# Designing a minibinder against a DUF2147 protein

A tyrosine, set on a β-strand with acidic residues close by, marks the site considered here. The target was a DUF2147 domain-containing protein from Neptunitalea chrysea, and the binder was a helical miniprotein of 77 residues.

Target sequence: MKLKYIVGVVIMMLSFKLSAQQTQPNMAQKLIGTWVSEDDTKLKLVIGNTTYSEYYDGELLETFGYMIGPQCGDETDFNAQFLKSTDASGQEFCYELYGADANGSGVLSMRYLGNGKIFVYNKQ

Starting binder: SESREEILREAREELREYYEEYRDEMSEDEREMVERLLEADAEELIELKNIVLDKMHDSSIYYVIYRIVRRYVLKLQ

Structure prediction before any mutation:
Amino acid sequence: MKLKYIVGVVIMMLSFKLSAQQTQPNMAQKLIGTWVSEDDTKLKLVIGNTTYSEYYDGELLETFGYMIGPQCGDETDFNAQFLKSTDASGQEFCYELYGADANGSGVLSMRYLGNGKIFVYNKQ
Amino acid sequence: SESREEILREAREELREYYEEYRDEMSEDEREMVERLLEADAEELIELKNIVLDKMHDSSIYYVIYRIVRRYVLKLQ
């Protein structure tokens, strides 16, 4: 099995047919950490390798599975990076990632595709 | 095995607890939404879930409201 060495992509579980993946390993690694909402410091994301947890005022709200790829919902764009968030019931939430700690900024910026609102978090 | 009435009671209890703790931080619109949710029957709660979903990213208050409502709507279905 040569998937680890030849393809070089973390999300090969779905067996994508593309010869090159749009997922950036640097983005996925930079997402990992604790992020505080710029709009309300009570809202935090704790992002791990395959899941993230949302906290409000120190209490866990929910844990989501997530993946990064060129597709979410009805959108496919190989020039974009989408964060596909999935809750325990299987409902998906789609975000377009604009950046995660770009140039050491400590800023996570993404747009919710459902209403177009941009969310900004600062790394804790 | 949880009855629909019990699910609604639990939803109202959690929403009321959140409302009582954070009402002073809520906008008038957010307070009206919680009060509407507290009076909803099962079918109204299911319909209001979609309205709150459309607002869930407007504020952290709506975000929390959506998370609470969604949890109980999943139990109703």
């Amino acid at each position: 099995m040569k998937l680890k060495y030849i393809v070089g992509v973390v999300i090969m579980m779905l067996s994508f047919k593309l010869s090159a993946q749009q997922t950036q390993p640097n983005m996925a690694q930079k997402l990992i950490g604790t992020w505080v909402s710029e709009d309300d410091t009570k809202l935090k994301l704790v992002i791990g390798n395959t899941t993230y947890s949302e906290y409000y005022d120190g209490e866990l709200l929910e844990t989501f599975g997530y993946m990064i790829g060129p597709q979410c919902g009805d959108e496919t764009d190989f020039n974009a990076q989408f964060l596909k968030s999935t809750d325990a019931s299987g409902q998906e939430f789609c975000y377009e990632l604009y950046g995660a700690d770009a140039n050491g900024s400590g800023v996570l910026s993404m747009r919710y595709l459902g209403n177009g609102k941009i969310f900004v978090y600062n790394k804790q | 095995s949880e009855s629909r009435e019990e699910i609604l009671r639990e939803a109202r209890e959690e929403l009321r607890e959140y409302y009582e703790e954070y009402r002073d931080e809520m906008s008038e619109d957010e307070r009206e939404m919680v009060e509407r949710l507290l009076e909803a029957d099962a079918e109204e709660l299911i319909e209001l879930k979609n309205i709150v979903l459309d607002k869930m990213h407007d504020s952290s208050i709506y975000y929390v409201i959506y998370r609470i409502v969604r949890r109980y709507v999943l139990k109703l279905q």

All structures and outcomes came from computational prediction, and real binding may differ. Each mutant was made from, and compared with, the best binder so far, called the working design.

## 1. Leu53→His and His57→Arg

Under Leu53→His and His57→Arg, the predicted interface became stronger. The starting binder could not be placed reliably on the target. Now His53, on helix 3, lay against the target's Tyr112 and Asn115 and made a backbone hydrogen bond to the latter, which Arg57 also touched. Polar side chains plausibly suited this polar edge, though neither mutation was tested alone. Both were kept.

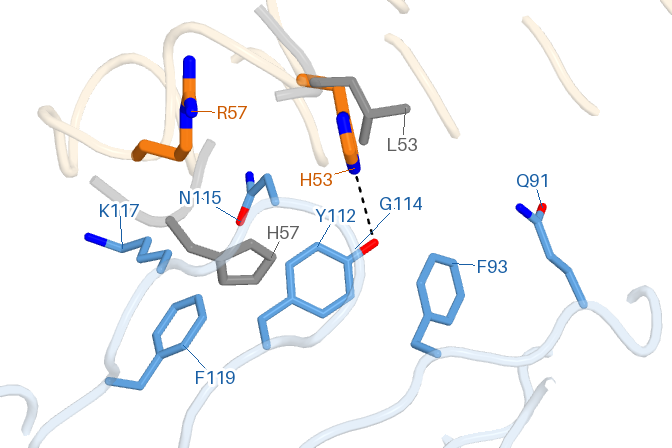
Leu53→His and His57→Arg near target Tyr112 and Asn115, with old side chains gray, new ones orange and target residues blue. Each close-up shows one of several predicted models, with close polar atoms joined by dashes; the discussion ignores those that don't recur across predictions.

## 2. Tyr22→Asn

For Tyr22→Asn, the call was that predicted binding fell sharply. Tyr22, on helix 1, had rested against the target's Lys42, Tyr56 and Asp57, hydrogen-bonding to the aspartate. The mutant had no reliable placement. Asparagine can form hydrogen bonds but lacks a broad ring, which may have been the crucial loss.

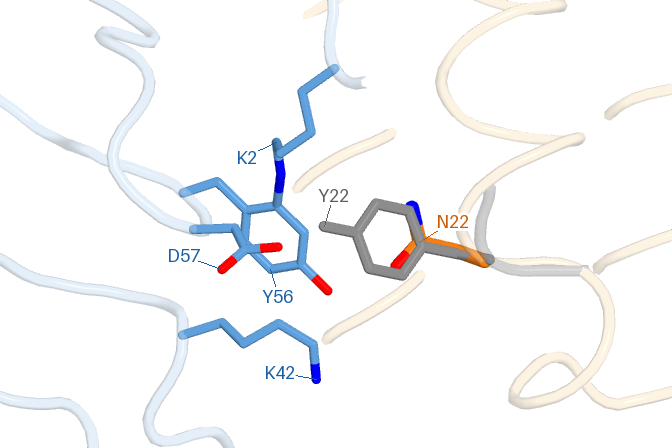
Tyr22→Asn, overlaid on the earlier pose, with target Lys42, Tyr56 and Asp57.

## 3. Glu14→Gln and Glu17→Ala

The takeaway for Glu14→Gln and Glu17→Ala was that modelled binding deteriorated greatly. No dependable pose remained. Yet on helix 1, Glu14 had made no steady contact and Glu17 had only grazed the target's Lys2, so the contacts did not explain the result.

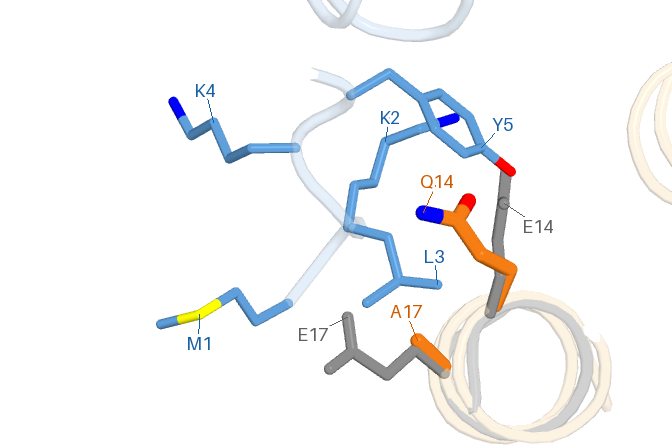
Glu14→Gln and Glu17→Ala, overlaid on the earlier pose, with target Met1 through Tyr5.

## 4. Ser60→Thr

The Ser60→Thr mutant was predicted to bind far more strongly than the working design. Ser60, on helix 4, had hydrogen-bonded to the target's Asp40. Threonine gave up that bond but still touched Asp40 and also reached the target's Leu43. Its extra methyl group probably supplied a snug nonpolar contact. Thr60 was carried forward.

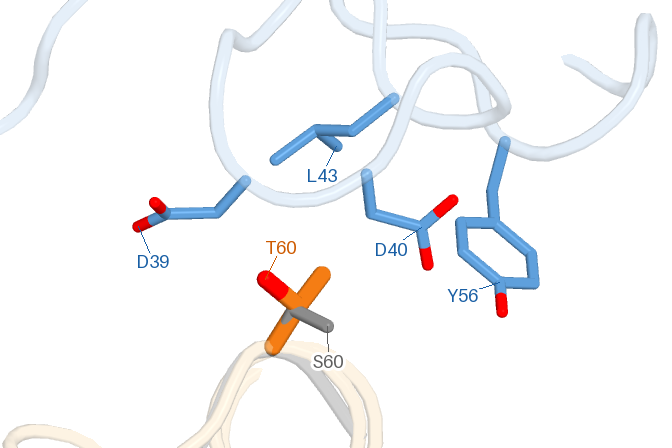
Ser60→Thr beside target Asp40 and Leu43.

## 5. Tyr22→Ala

The predicted consequence of Tyr22→Ala was greatly weakened binding. Again the binder could not be placed with confidence. Alanine favors helices, but its methyl group presumably could not cover the target's Lys42, Tyr56 and Asp57 as the ring had.

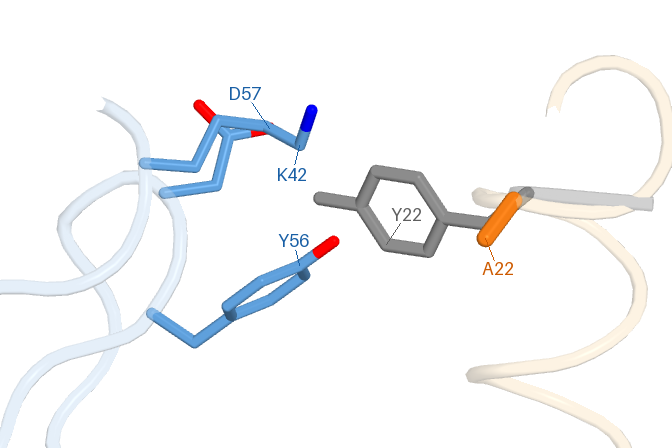
Tyr22→Ala, overlaid on the earlier pose, with target Lys42, Tyr56 and Asp57.

## 6. Tyr22→Ile and His53→Ser

With Tyr22→Ile and His53→Ser, the modelled interface became much weaker. No trustworthy pose emerged. Branched isoleucine replaced the flat ring at 22, while serine replaced a histidine that had hydrogen-bonded to the target's Tyr112 and nestled against its Gly114 and Asn115. Either change could have been responsible.

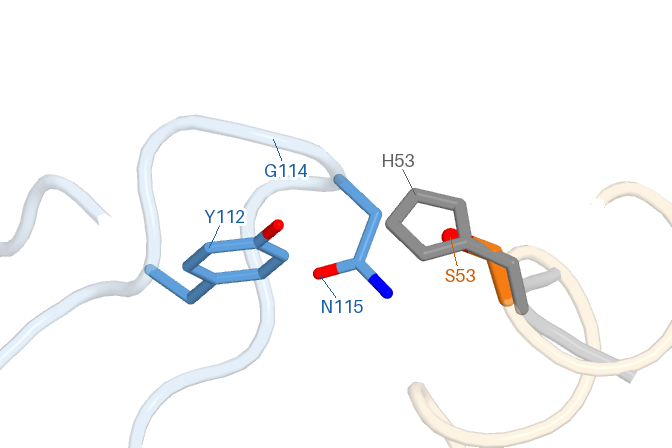
His53→Ser beside target Tyr112, Gly114 and Asn115.

## 7. Tyr22→His

For Tyr22→His, predicted binding went up. Histidine stayed against the target's Tyr56 and Asp57, though without the hydrogen bond or the Lys42 contact. Since asparagine and alanine had fared badly, a flat aromatic ring seemed to be what mattered.

The gain itself may have arisen elsewhere. The binder's Arg57 made a backbone hydrogen bond to target Lys117, and Val64 and Arg71 met target Leu61 and Glu62, respectively. However, Arg67 lost a salt bridge to that glutamate, and Arg71 a hydrogen bond to the Leu61 backbone. His22 was retained.

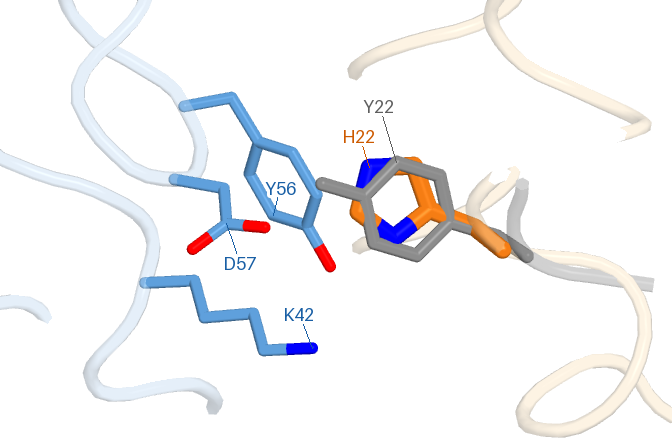
Tyr22→His with target Lys42, Tyr56 and Asp57.

## 8. Arg67→Ala

After Arg67→Ala, expected binding deteriorated severely. From helix 4, Arg67 had formed a salt bridge with the target's Glu54, leaned on its Phe64 and hydrogen-bonded to its Tyr95. The mutant adopted a different pose, with alanine against target Tyr56 and Leu61. Arginine's long stem and charged tip had probably anchored the helix.

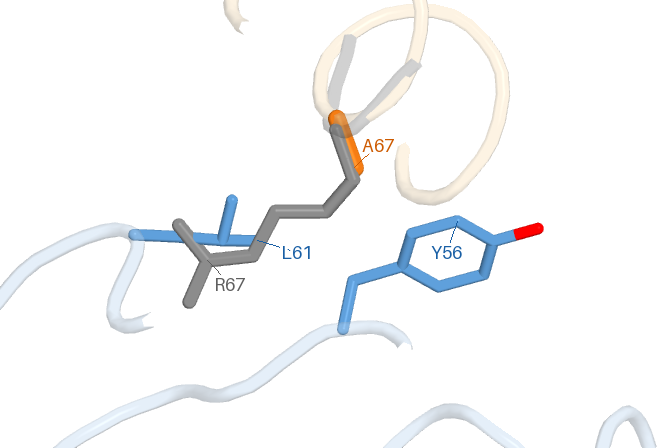
Arg67→Ala near target Tyr56 and Leu61, with the old binder overlaid on the new pose.

## 9. Ile61→Trp

The Ile61→Trp mutant was a far weaker predicted binder than the working design. Ile61, on helix 4, had just brushed the target's Tyr56, and with tryptophan the pose became uncertain. The large, rigid indole may not have fitted.

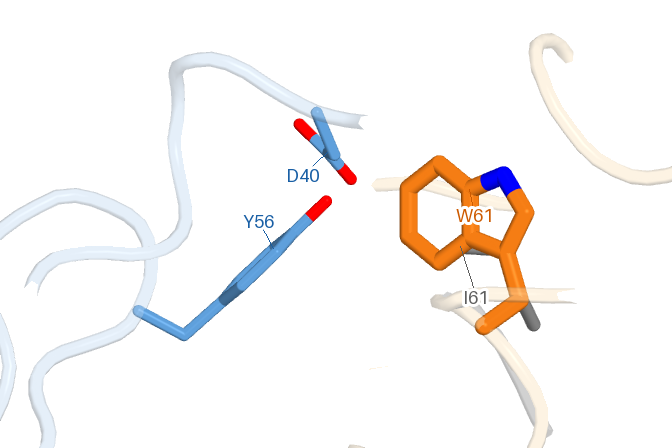
Ile61→Trp near target Asp40 and Tyr56.

## 10. Arg57→His and Thr60→Ser

The computed consequence of Arg57→His and Thr60→Ser was much weaker binding. Both restored starting residues, and the binder no longer docked convincingly. Arg57 had engaged the target's Asn115 and Lys117, and Thr60 its Asp40 and Leu43. Mutant 4 suggested that losing threonine contributed, but the share due to position 57 was unknown.

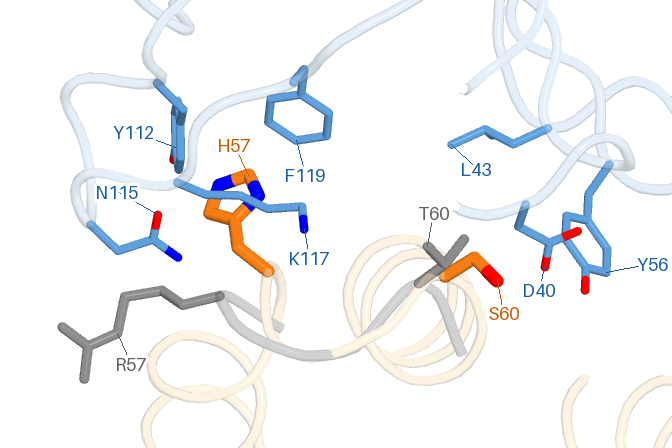
Arg57→His and Thr60→Ser, overlaid on the earlier pose, with target Asp40, Leu43, Asn115 and Lys117.

## 11. Tyr18→Phe

Under Tyr18→Phe, the predicted interface strengthened. Either ring, projecting from helix 1, lay against the target's Tyr56, so the hydroxyl appeared dispensable. Removing it may have spared the cost of burying an unpaired polar group. The binder's Glu17 also no longer sat near the like-charged target Glu59. Phe18 joined the working design.

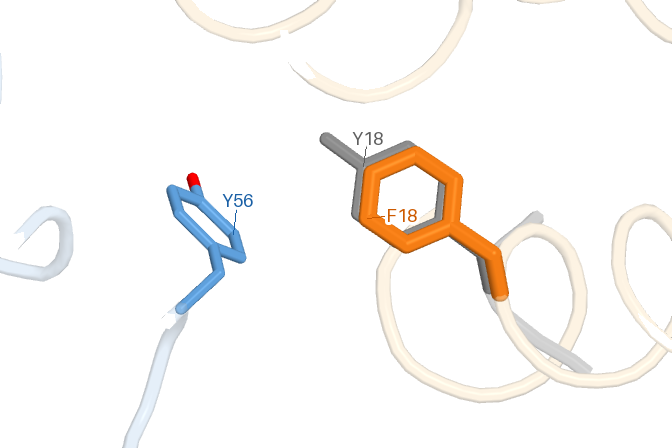
Tyr18→Phe beside target Tyr56.

## 12. Tyr63→Met

For Tyr63→Met, predicted binding was about flat. Methionine, on helix 4, covered the same target residues, Leu43, Glu54 and Phe119, without tyrosine's hydrogen bond to Glu54. Elsewhere, Thr60 reached target Tyr56, while Arg57 lost its backbone bond to target Lys117. Nonpolar bulk seemed sufficient here, but Tyr63 stayed.

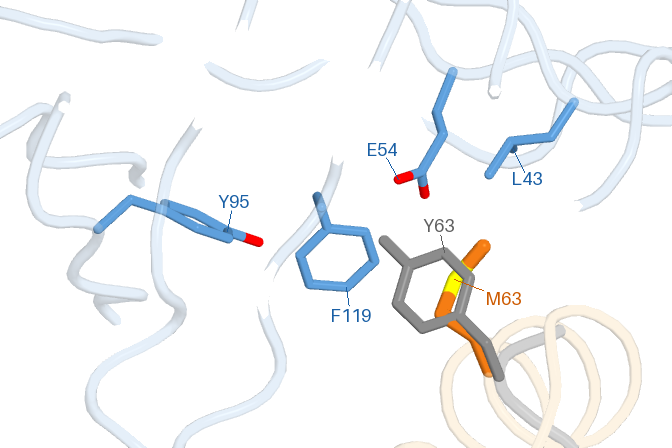
Tyr63→Met among target Leu43, Glu54 and Phe119.

## 13. Arg57→Pro

With Arg57→Pro, modelled binding held roughly steady. Proline touched the target's Asn115 and Lys117 without the backbone hydrogen bond, while the binder's Met56 gained contact with Asn115 and Arg71 bonded to the target's Leu61 backbone. Positive charge was apparently unnecessary at this end of helix 3. The working design kept Arg57.

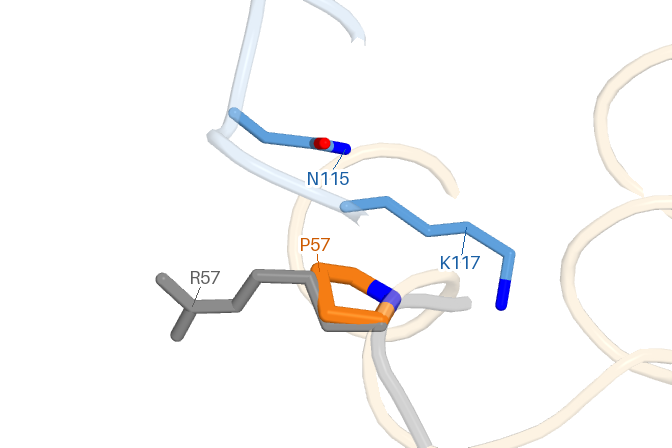
Arg57→Pro beside target Asn115 and Lys117.

## 14. Tyr66→Arg

The Tyr66→Arg mutant was expected to bind much more weakly than the working design. Tyr66, on helix 4, had only skimmed the target's Tyr112, and arginine was similarly tentative against Tyr112 and Phe93. Neither these contacts nor small shifts elsewhere explained so large a loss.

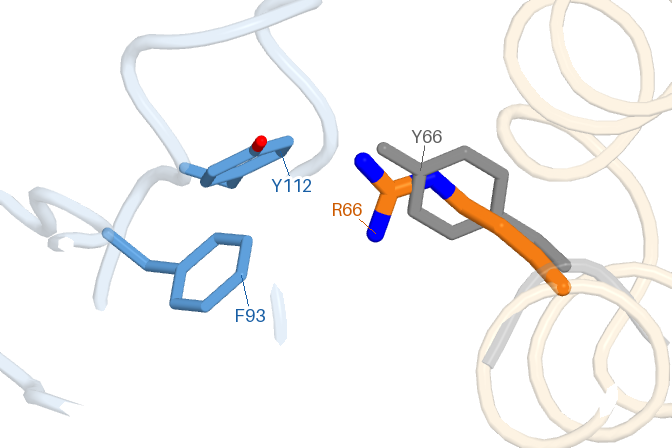
Tyr66→Arg near target Phe93 and Tyr112.

## 15. Thr60→Leu

The predicted consequence of Thr60→Leu was weakened binding. Leucine kept the contacts with target Asp40 and Leu43 and extended to Asp39, while the binder's Glu17 again approached target Glu59. A larger, greasy side chain probably suited this acidic loop poorly. Threonine thus looked like a compromise, reaching further than serine while staying compact and partly polar.

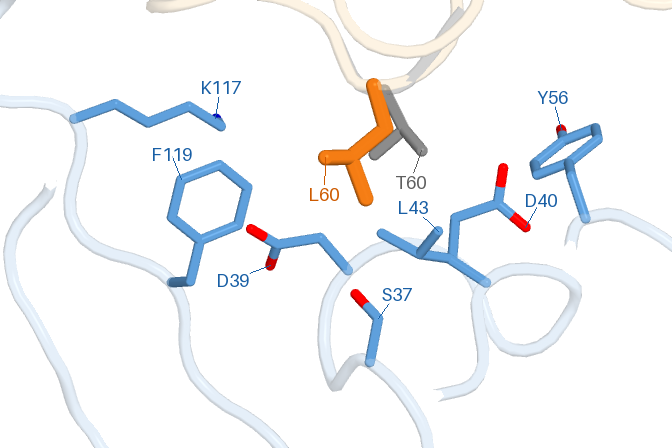
Thr60→Leu beside target Asp39, Asp40 and Leu43.

## 16. Glu17→Arg and Ile61→Lys

Under Glu17→Arg and Ile61→Lys, the computed interface grew stronger. Glu17 had lacked a steady partner, whereas Arg17 formed a salt bridge with the target's Glu59. Lys61 kept isoleucine's contact with target Tyr56, added a hydrogen bond to it and paired with target Asp40. Unlike tryptophan, lysine is slender and flexible.

The binder's His22 also gained a hydrogen bond to target Lys42, and Met56 met target Lys117 as Arg57 lost its bond there. Charge complementarity probably helped, though the mutations could not be credited separately. Both were adopted.

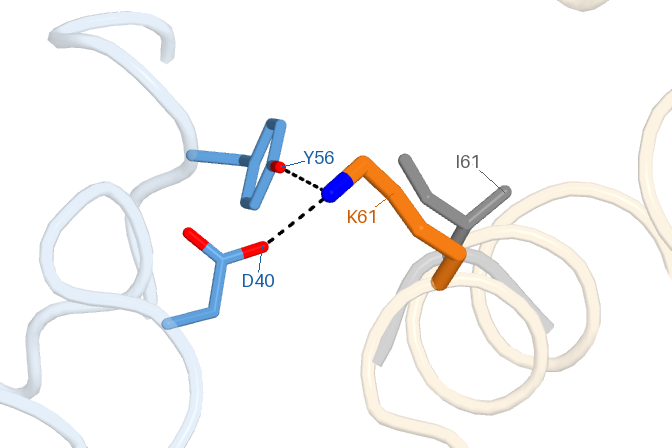
Ile61→Lys beside target Asp40 and Tyr56.

## 17. Glu21→Lys and Ser27→Thr

For Glu21→Lys and Ser27→Thr, predicted binding barely moved. Glu21, on helix 1, had sat near the target's like-charged Asp57 and Glu59, and lysine formed a salt bridge with Glu59. Loop position 27 made no steady contact either way. An exposed ion pair may gain little in competition with water. Neither mutation was kept.

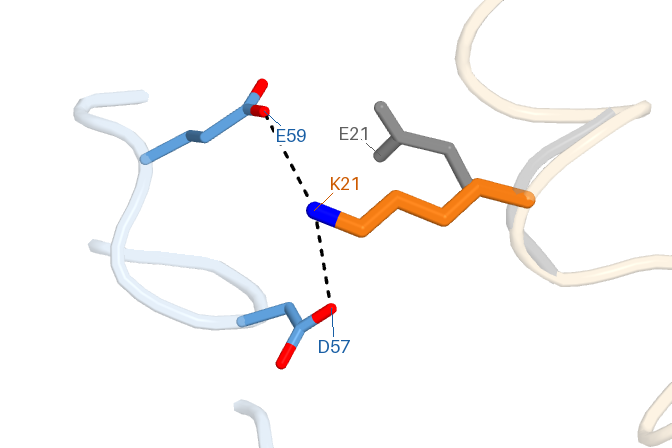
Glu21→Lys near target Asp57 and Glu59.

## 18. Glu21→Lys and Leu74→Val

After Glu21→Lys and Leu74→Val, expected binding was essentially unchanged. Lys21 paired with the target's Asp57 and Glu59, but the binder's Arg17 lost its own bridge to Glu59, suggesting competition for one partner. On helix 4, leucine had grazed target Asp87, Ser89 and Gln91, and valine only the last two. The working design stood.

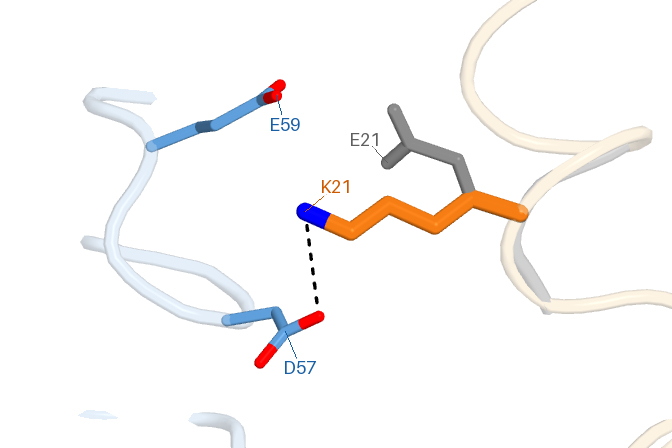
Glu21→Lys with target Asp57 and Glu59.

## What the predictions favored

The best design overall was mutant 16, carrying Arg17, Phe18, His22, His53, Arg57, Thr60 and Lys61. It had a confidently modelled interface and was predicted to bind far better than the starting binder.

Final binder: SESREEILREAREELRRFYEEHRDEMSEDEREMVERLLEADAEELIELKNIVHDKMRDSTKYYVIYRIVRRYVLKLQ

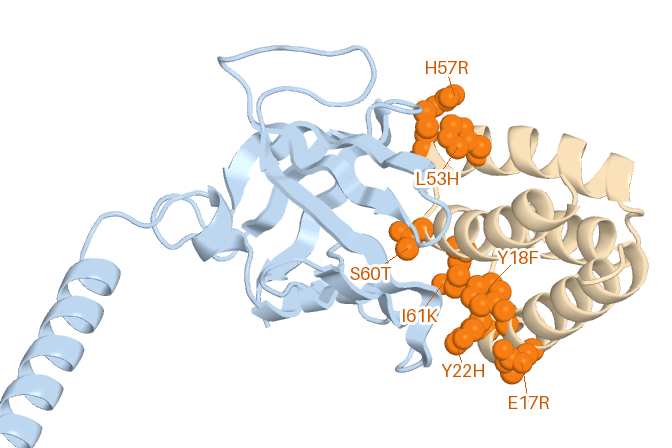
The final complex, with the target pale blue, the binder pale orange and side chains that differ from the start as orange spheres.

The predictions favored aromatic rings around the target's Tyr56, with phenylalanine at binder position 18 and histidine at 22. Helix 4 did best with compact threonine at 60, between target Asp40 and Leu43, and arginine at 67, facing target Glu54. Position 63 accepted tyrosine or methionine. His53 met the target's Tyr112 and Asn115, though its contribution was never isolated.

Positive side chains at 17 and 61, introduced together, suited the acidic surface. The binder's Arg70 and Arg71 also paired with target Glu62 but went untested, and another positive charge at 21 brought no clear gain.

The changes to avoid, by these predictions, were removing the ring at 22, serine or leucine at 60, tryptophan at 61, arginine at 66 and alanine at 67.